Target, an N-terminal PadR transcription regulator sequence from Bacillota: MARKSKKGQTYRHTPAFILLFLVRENLYGAALLNTLQKELPWYHTDSAVIYRSLQDLEQEGAVKSYWETDTAGPARKWYQITPKGLERLQEFKEDIEMRKRNLEFFLDSYETFRRRTEK

Starting nanobody (the binder), numbered sequentially along the chain: QVQLQESGGGLVQPGGSLRLSCAASGSVYVNADRGWYRQTPGNQRELVATILAILRKEYADSLKGRFTISRENAENTVYLQMNSLKPEDTAIYYCKYTIRRGGGRELDYWGQGTQVTVSS

Predicted structure:
């Protein structure tokens, strides 16, 4: 339930984090998944969500991809953020700020009600 | 490949101002770090300022308030506005672009440098 209780809620901010990490460096899909899991240990996602998000971002022009061999292994599909991606990231930031305020209201209200019942 | 060309250097009196420009051509990523360094004879290049894709700026502490780094939106250009120039600001100024990739790899590109001379 909590991990994927509502389809849209789990996936809503995956594109935002993808863009955020690509501001720092170009990455391929598996590296993005690993970065998300490392930085956000309670944010449950999988490779299908990552690649679907990358596809949507590329379709809207927020990222673009290229093939390159970084090591002796096979070529990998790397992603880079575009100027449209930076605009989209700013939009995500504004949305996340509003959602943060809602969550803070909930937590503050919960503590106020708890104190009234506990003394 | 990225090629960088600086312009805007020259001779200026103390207290004066100059605006350096760095134009990049070739395959440039919007998320490249862009920066300015300077060098005097016999010394290592020192950081002046950097700017990230999200416009976060970092300066050498001694230059805050006198120098401003900026970049043109949608252009492969970075600028350094230098105000209240002092003789100790005399140096060759270099433009640098850094492209980062996962795994801790960096690709650095340097310009040829432009001379700034502050003298009375």
């Amino acid at each position: 339930m909590a991990r994927k209780s509502k389809k849209g809620q789990t996936y809503r901010h995956t594109p935002a984090f993808i863009l955020l990490f690509l501001v720092r460096e170009n990455l391929y899909g598996a590296a993005l998944l690993n970065t998300l899991q490392k930085e956000l240990p309670w944010y449950h996602t999988d490779s299908a969500v990552i690649y679907r998000s990358l596809q949507d971002l590329e379709q809207e022009g927020a990222v673009k991809s290229y093939w390159e061999t970084d090591t002796a292994g096979p070529a990998r599909k790397w992603y880079q953020i575009t100027p449209k991606g930076l605009e989209r990231l700013q939009e995500f930031k504004e949305d996340i700020e509003m959602r943060k305020r809602n969550l803070e209201f909930f937590l503050d209200s919960y503590e106020t009600f708890r104190r009234r019942t506990e003394k | 490949q990225v090629q960088l060309q600086e312009s805007g250097g020259g001779l200026v009196q103390p207290g004066g101002s100059l605006r350096l420009s760095c134009a990049a051509s070739g395959s440039v990523y919007v998320n490249a770090d862009r920066g300015w360094y300077r060098q005097t004879p016999g010394n290592q290049r020192e950081l002046v300022a950097t700017i990230l894709a999200i416009l976060r700026k970092e300066y050498a502490d001694s230059l805050k308030g006198r120098f401003t780094i900026s970049r043109e939106n949608a252009e492969n250009t970075v600028y350094l506005q230098m105000n209240s120039l002092k003789p100790e600001d005399t140096a060759i100024y270099y433009c640098k672009y850094t492209i980062r990739r996962g795994g801790g790899r960096e690709l650095d590109y340097w310009g040829q440098g432009t001379q700034v001379t502050v003298s009375s």

All structures and effects on binding below are computed predictions, best read as reasonable guesses rather than measurements.

## Variant 1: N31W

Binder Asn31, in CDR1, hydrogen-bonds to the target's Leu22 backbone and to Asn26, and rests against Val23 and Ile81. Replacing it with tryptophan is predicted to be strongly deleterious. No reliable binding pose emerges, probably because the large indole neither fits the site nor reproduces the amide's hydrogen bonds.

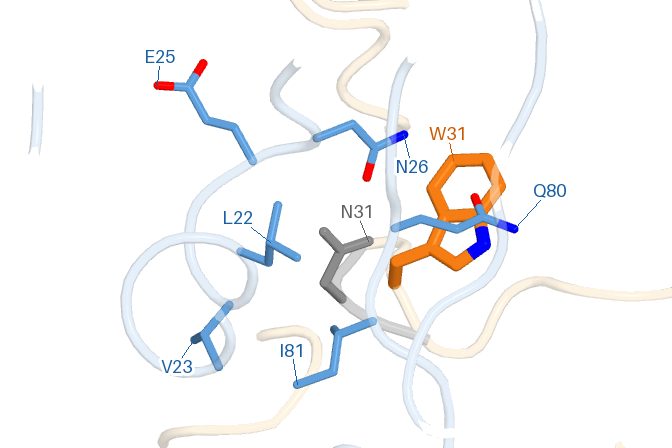
N31W near target Leu22, Val23, Asn26 and Ile81, with the old side chain gray, the new one orange and target residues blue. Only one of the repeated predictions is pictured each time, with dashes for its possible hydrogen bonds; the text follows the consensus of the predictions, so the two can differ.

## Variant 2: Y29R

Arginine replaces CDR1 Tyr29, which lies against Tyr66 and Gln80 on the target's strands. The variant scores below the parent sequence. Its placement on the target is uncertain, so contacts offer no explanation, though a long, charged side chain may suit these uncharged neighbors poorly.

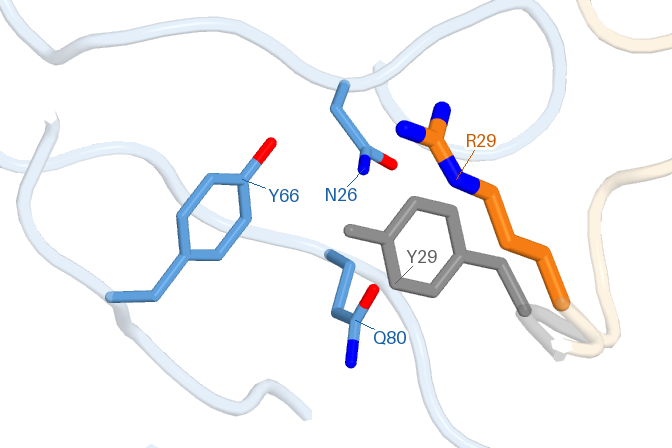
Y29R with target Asn26, Tyr66 and Gln80.

## Variant 3: V30L

Val30 in CDR1 nestles among target Ile81, Thr82, Pro83 and Leu86, where a strand leads into a helix. The change to leucine is predicted to be strongly deleterious, and the complex cannot be modelled with confidence. Since leucine is also hydrophobic, its greater length and different branching are the likely problem.

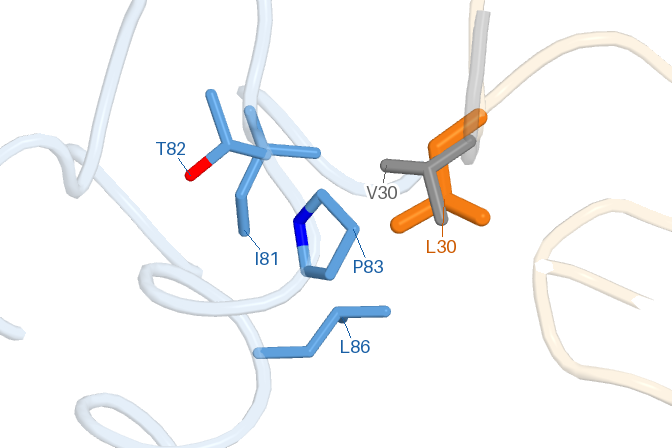
V30L with target Ile81, Thr82, Pro83 and Leu86.

## Variant 4: Y29K/R101K

Lysine replaces both Tyr29, the neighbor of target Tyr66 and Gln80, and CDR3 Arg101, which forms a salt bridge with target Glu68 and leans on Trp78. The pair scores far below the parent sequence and yields no dependable pose. Lysine lacks the flat surfaces of tyrosine and arginine, but neither change can be blamed individually.

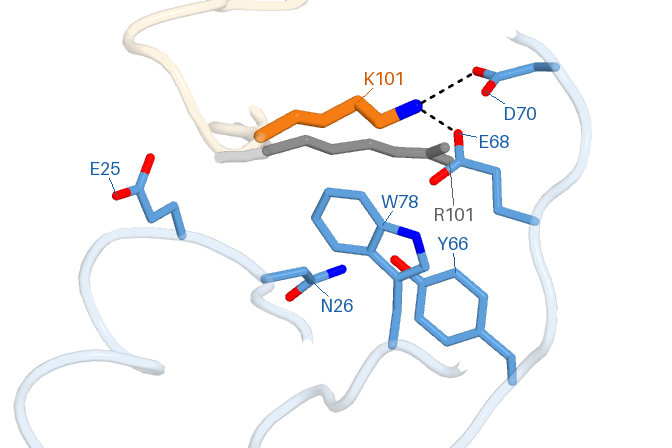
R101K with target Asn26, Tyr66, Glu68 and Trp78.

## Variant 5: R101F/G103D

In CDR3, phenylalanine replaces Arg101, the partner of target Glu68 and Trp78, and aspartate replaces Gly103, which has no consistent contact. Together they are predicted to be beneficial, and this variant becomes the parent sequence.

Phe101 sits against target Asn26 and Trp78. Asp103 also touches Trp78, although it lies near the like-charged Glu68. Binder Arg105, which hydrogen-bonded to the target's Asp70 backbone in the starting design, takes over the salt bridge with Glu68. The loop plausibly gains aromatic packing without giving up its ion pair, but the contribution of each change is unresolved.

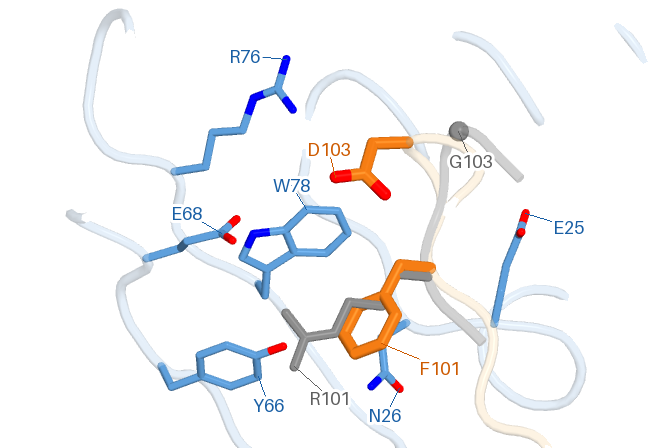
R101F/G103D with target Asn26, Glu68 and Trp78.

## Variant 6: Y29Q

Tyr29, whose target contact is now Gln80, becomes glutamine. This scores above the parent sequence and is carried forward. Gln29 stays against Gln80 and adds a hydrogen bond to target Asn26. Its neutral, flexible amide seems able to reach a polar partner that tyrosine did not engage.

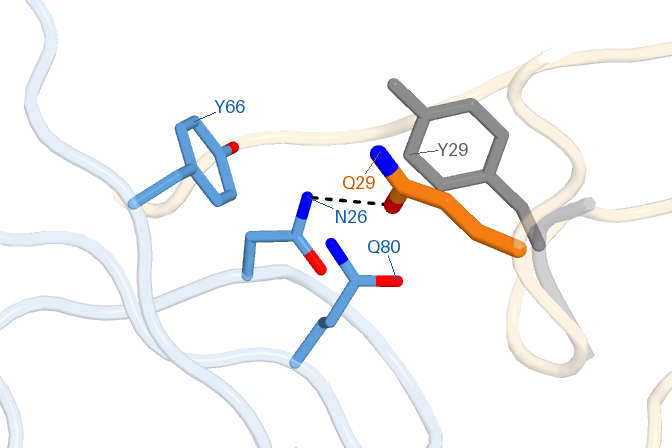
Y29Q with target Asn26, Tyr66 and Gln80.

## Variant 7: V28Q/I99V

Both positions are peripheral: CDR1 Val28 grazes target Gln80, and CDR3 Ile99 brushes target Asn26. Changing them to glutamine and valine, respectively, is predicted to be deleterious.

Gln28 gains a backbone hydrogen bond with Gln80, while Val99 remains marginal. However, binder Gln29 loses its packing on Gln80, and CDR2 Ala53 loses a contact it has in the parent with target Leu86. A small rearrangement may outweigh the new bond, with either change potentially responsible.

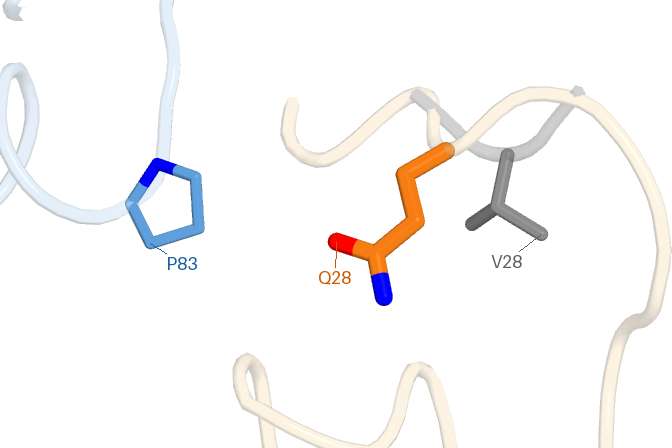
V28Q with target Pro83.

## Variant 8: N31K

Lysine takes the place of Asn31, the hydrogen-bond partner of target Leu22 and Asn26. The result falls far below the parent sequence. Lys31 touches target Val23, Glu25, Asn26 and Ile81, but the hydrogen bonds disappear and no salt bridge forms with Glu25. Binder Ala53 also leaves Leu86. Occupying this site apparently cannot substitute for asparagine's polar geometry.

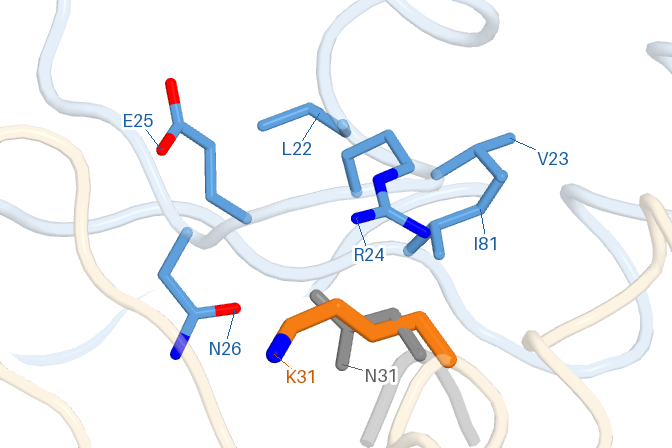
N31K with target Leu22, Val23, Glu25, Asn26 and Ile81.

## Variant 9: Q29T/F101Y

Threonine replaces Gln29, which bonds to target Asn26 and touches Gln80, and tyrosine replaces Phe101, which rests on Asn26 and Trp78. The combination is predicted to be deleterious.

Tyr101 keeps the ring's contacts and adds a hydrogen bond to target Tyr66. Thr29 retains Gln80 but loses the bond to Asn26, probably because it is too short. That loss is a plausible cause, although this variant alone cannot separate the changes.

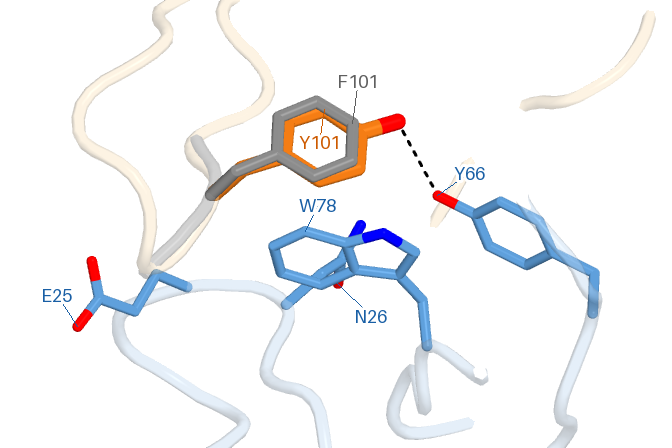
F101Y with target Glu25, Asn26, Tyr66 and Trp78.

## Variant 10: V30P

Proline replaces Val30 in the patch formed by target Ile81, Thr82, Pro83 and Leu86. It scores below the parent sequence. Pro30 touches the same residues, and binder Gln29 gains a hydrogen bond to Gln80, while Ala53 loses Leu86. These contacts do not clearly explain the decline. Proline may fit less closely than valine or constrain CDR1 unfavorably.

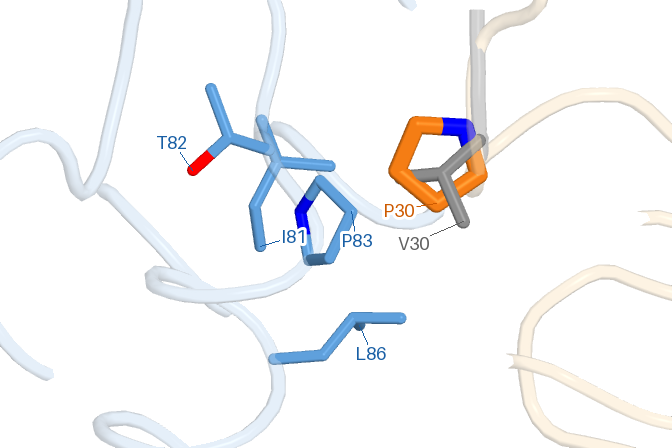
V30P with target Ile81, Thr82, Pro83 and Leu86.

## Variant 11: I54L

CDR2 Ile54, which rests on Val23 in a target helix, becomes leucine. The change is predicted to be neutral and is not kept. Leu54 preserves the Val23 contact, suggesting that either branched shape will serve. Binder Ala53 again loses Leu86, so that loss need not carry a penalty by itself.

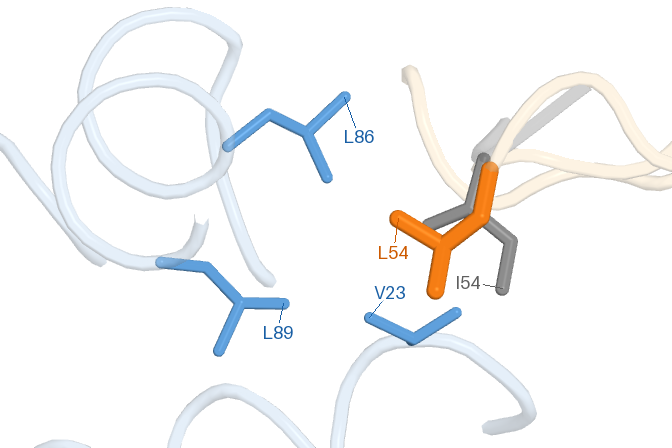
I54L with target Val23, Leu86 and Leu89.

## Variant 12: N31Y

Tyrosine is substituted for Asn31, which sits among target Leu22, Val23, Asn26 and Ile81. A strongly deleterious effect is predicted, with no trustworthy pose. Tyrosine can hydrogen-bond, but its hydroxyl lies beyond a bulky ring. As with tryptophan and lysine, the side chain is probably too large to take over asparagine's role.

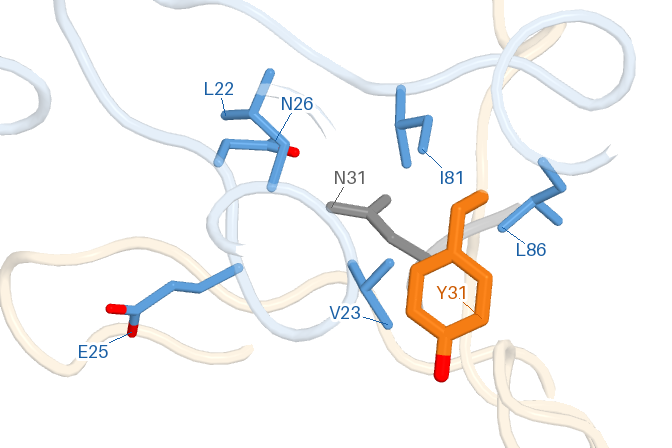
N31Y with target Leu22, Val23, Asn26 and Ile81.

## Variant 13: I99E

Ile99, only lightly in contact with target Asn26, becomes glutamate. This variant scores below the parent sequence. Glu99 finds no stable partner on the target, and binder Gln29 no longer lies against Gln80. The effect may be indirect, with isoleucine helping to support the binding loops.

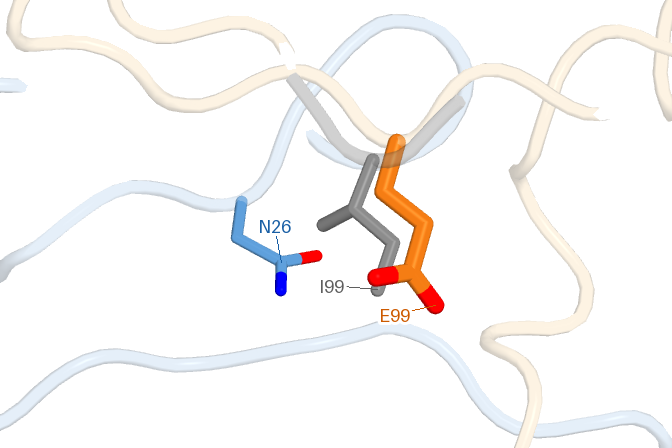
I99E with target Asn26.

## Variant 14: I54M/R105G

Methionine replaces Ile54, the neighbor of target Val23, and glycine replaces Arg105, the salt-bridge partner of target Glu68. The pair is predicted to be strongly deleterious.

Met54 contacts Leu86 instead of Val23, binder Ala53 loses Leu86, and Gly105 makes no lasting contact. Removing the arginine may be costly because it leaves the repulsion between binder Asp103 and target Glu68 uncompensated. The altered CDR2 packing could also contribute.

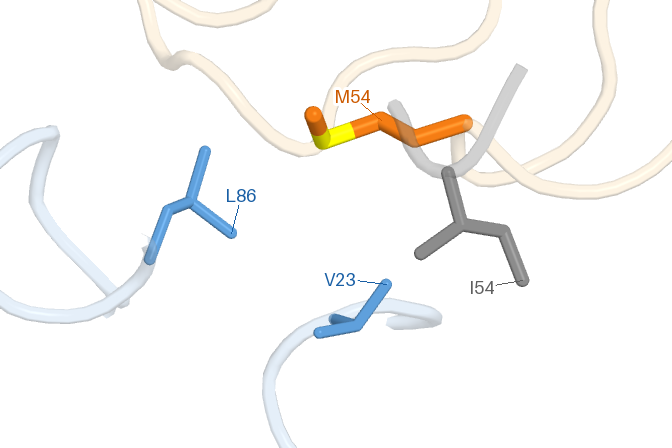
I54M with target Val23 and Leu86, with the old binder overlaid on the new pose.

## Variant 15: L52N

CDR2 Leu52, which has no persistent target contact, becomes asparagine. The change is predicted to be beneficial and joins the parent sequence. Asn52 makes no persistent contact either, so the interface does not explain the gain. It might influence the shape of the loop carrying Ala53 and Ile54.

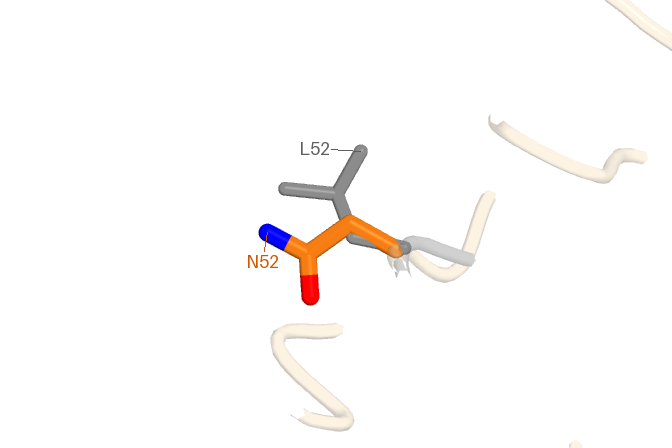
L52N, with no target residue near enough to be drawn.

## Variant 16: F101Y

Phe101, against target Asn26 and Trp78, becomes tyrosine, this time as the only change. The predicted effect is neutral, and phenylalanine stays. Tyr101 keeps the same contacts, without the hydrogen bond to Tyr66 seen in variant 9. The ring seems to matter more than the hydroxyl. This points to Q29T as the liability in that earlier pair, although the parent sequence has since gained L52N.

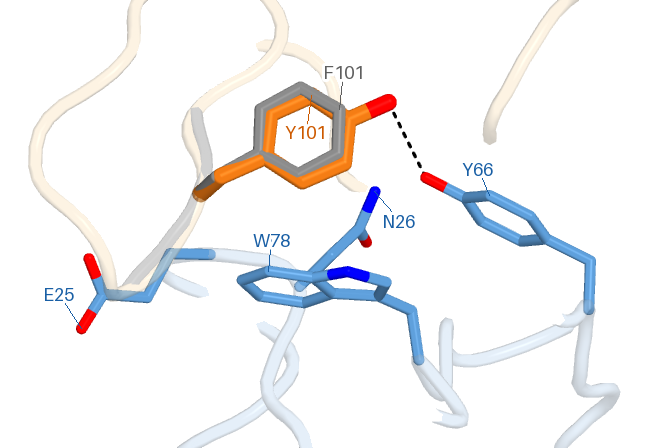
F101Y with target Glu25, Asn26, Tyr66 and Trp78.

## Final sequence

The best design is variant 15, carrying Y29Q/L52N/R101F/G103D. It scores far above the starting nanobody, and its interface is predicted with confidence.

Final nanobody: QVQLQESGGGLVQPGGSLRLSCAASGSVQVNADRGWYRQTPGNQRELVATINAILRKEYADSLKGRFTISRENAENTVYLQMNSLKPEDTAIYYCKYTIRFGDGRELDYWGQGTQVTVSS

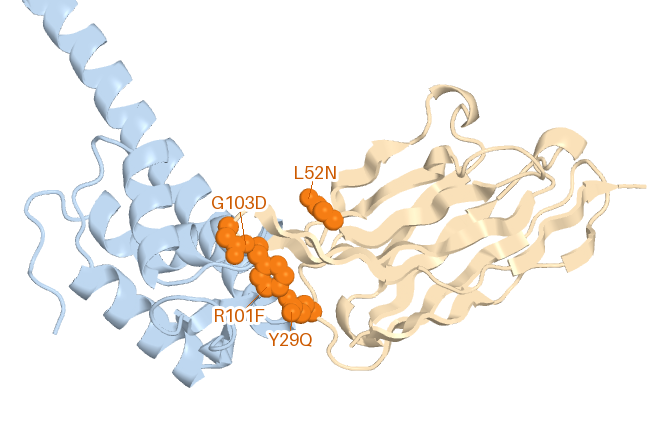
The final complex, with the target pale blue, the binder pale orange and side chains that differ from the start shown as orange spheres.

## What the target wants from a binder

The predictions favor a binder that surrounds the target's Asn26 with hydrogen-bond partners. These come from the side chains of Gln29 and Asn31 and from the backbone of Arg100 and Gly102, with Arg100 also lying against target Glu25.

In CDR1, the preferred residues are glutamine at 29 to reach Asn26, valine at 30 for the patch from Ile81 to Leu86, and asparagine at 31, which also bonds to the Leu22 backbone. In CDR2, isoleucine or leucine at 54 suits target Val23, and asparagine at 52 is favored for reasons the contacts do not reveal. In CDR3, the predictions support phenylalanine or tyrosine at 101 against target Trp78, with Arg105 paired to Glu68. Asp103 belongs to this arrangement but is never tested alone.

The predictions argue most strongly against larger residues at 31 and leucine at 30. They also disfavor proline at 30, glutamate at 99, and arginine or probably threonine at 29. Removing Arg105 looks risky, though the evidence comes from a paired change. A new hydrogen bond is not enough to improve predicted binding when existing contacts are disturbed.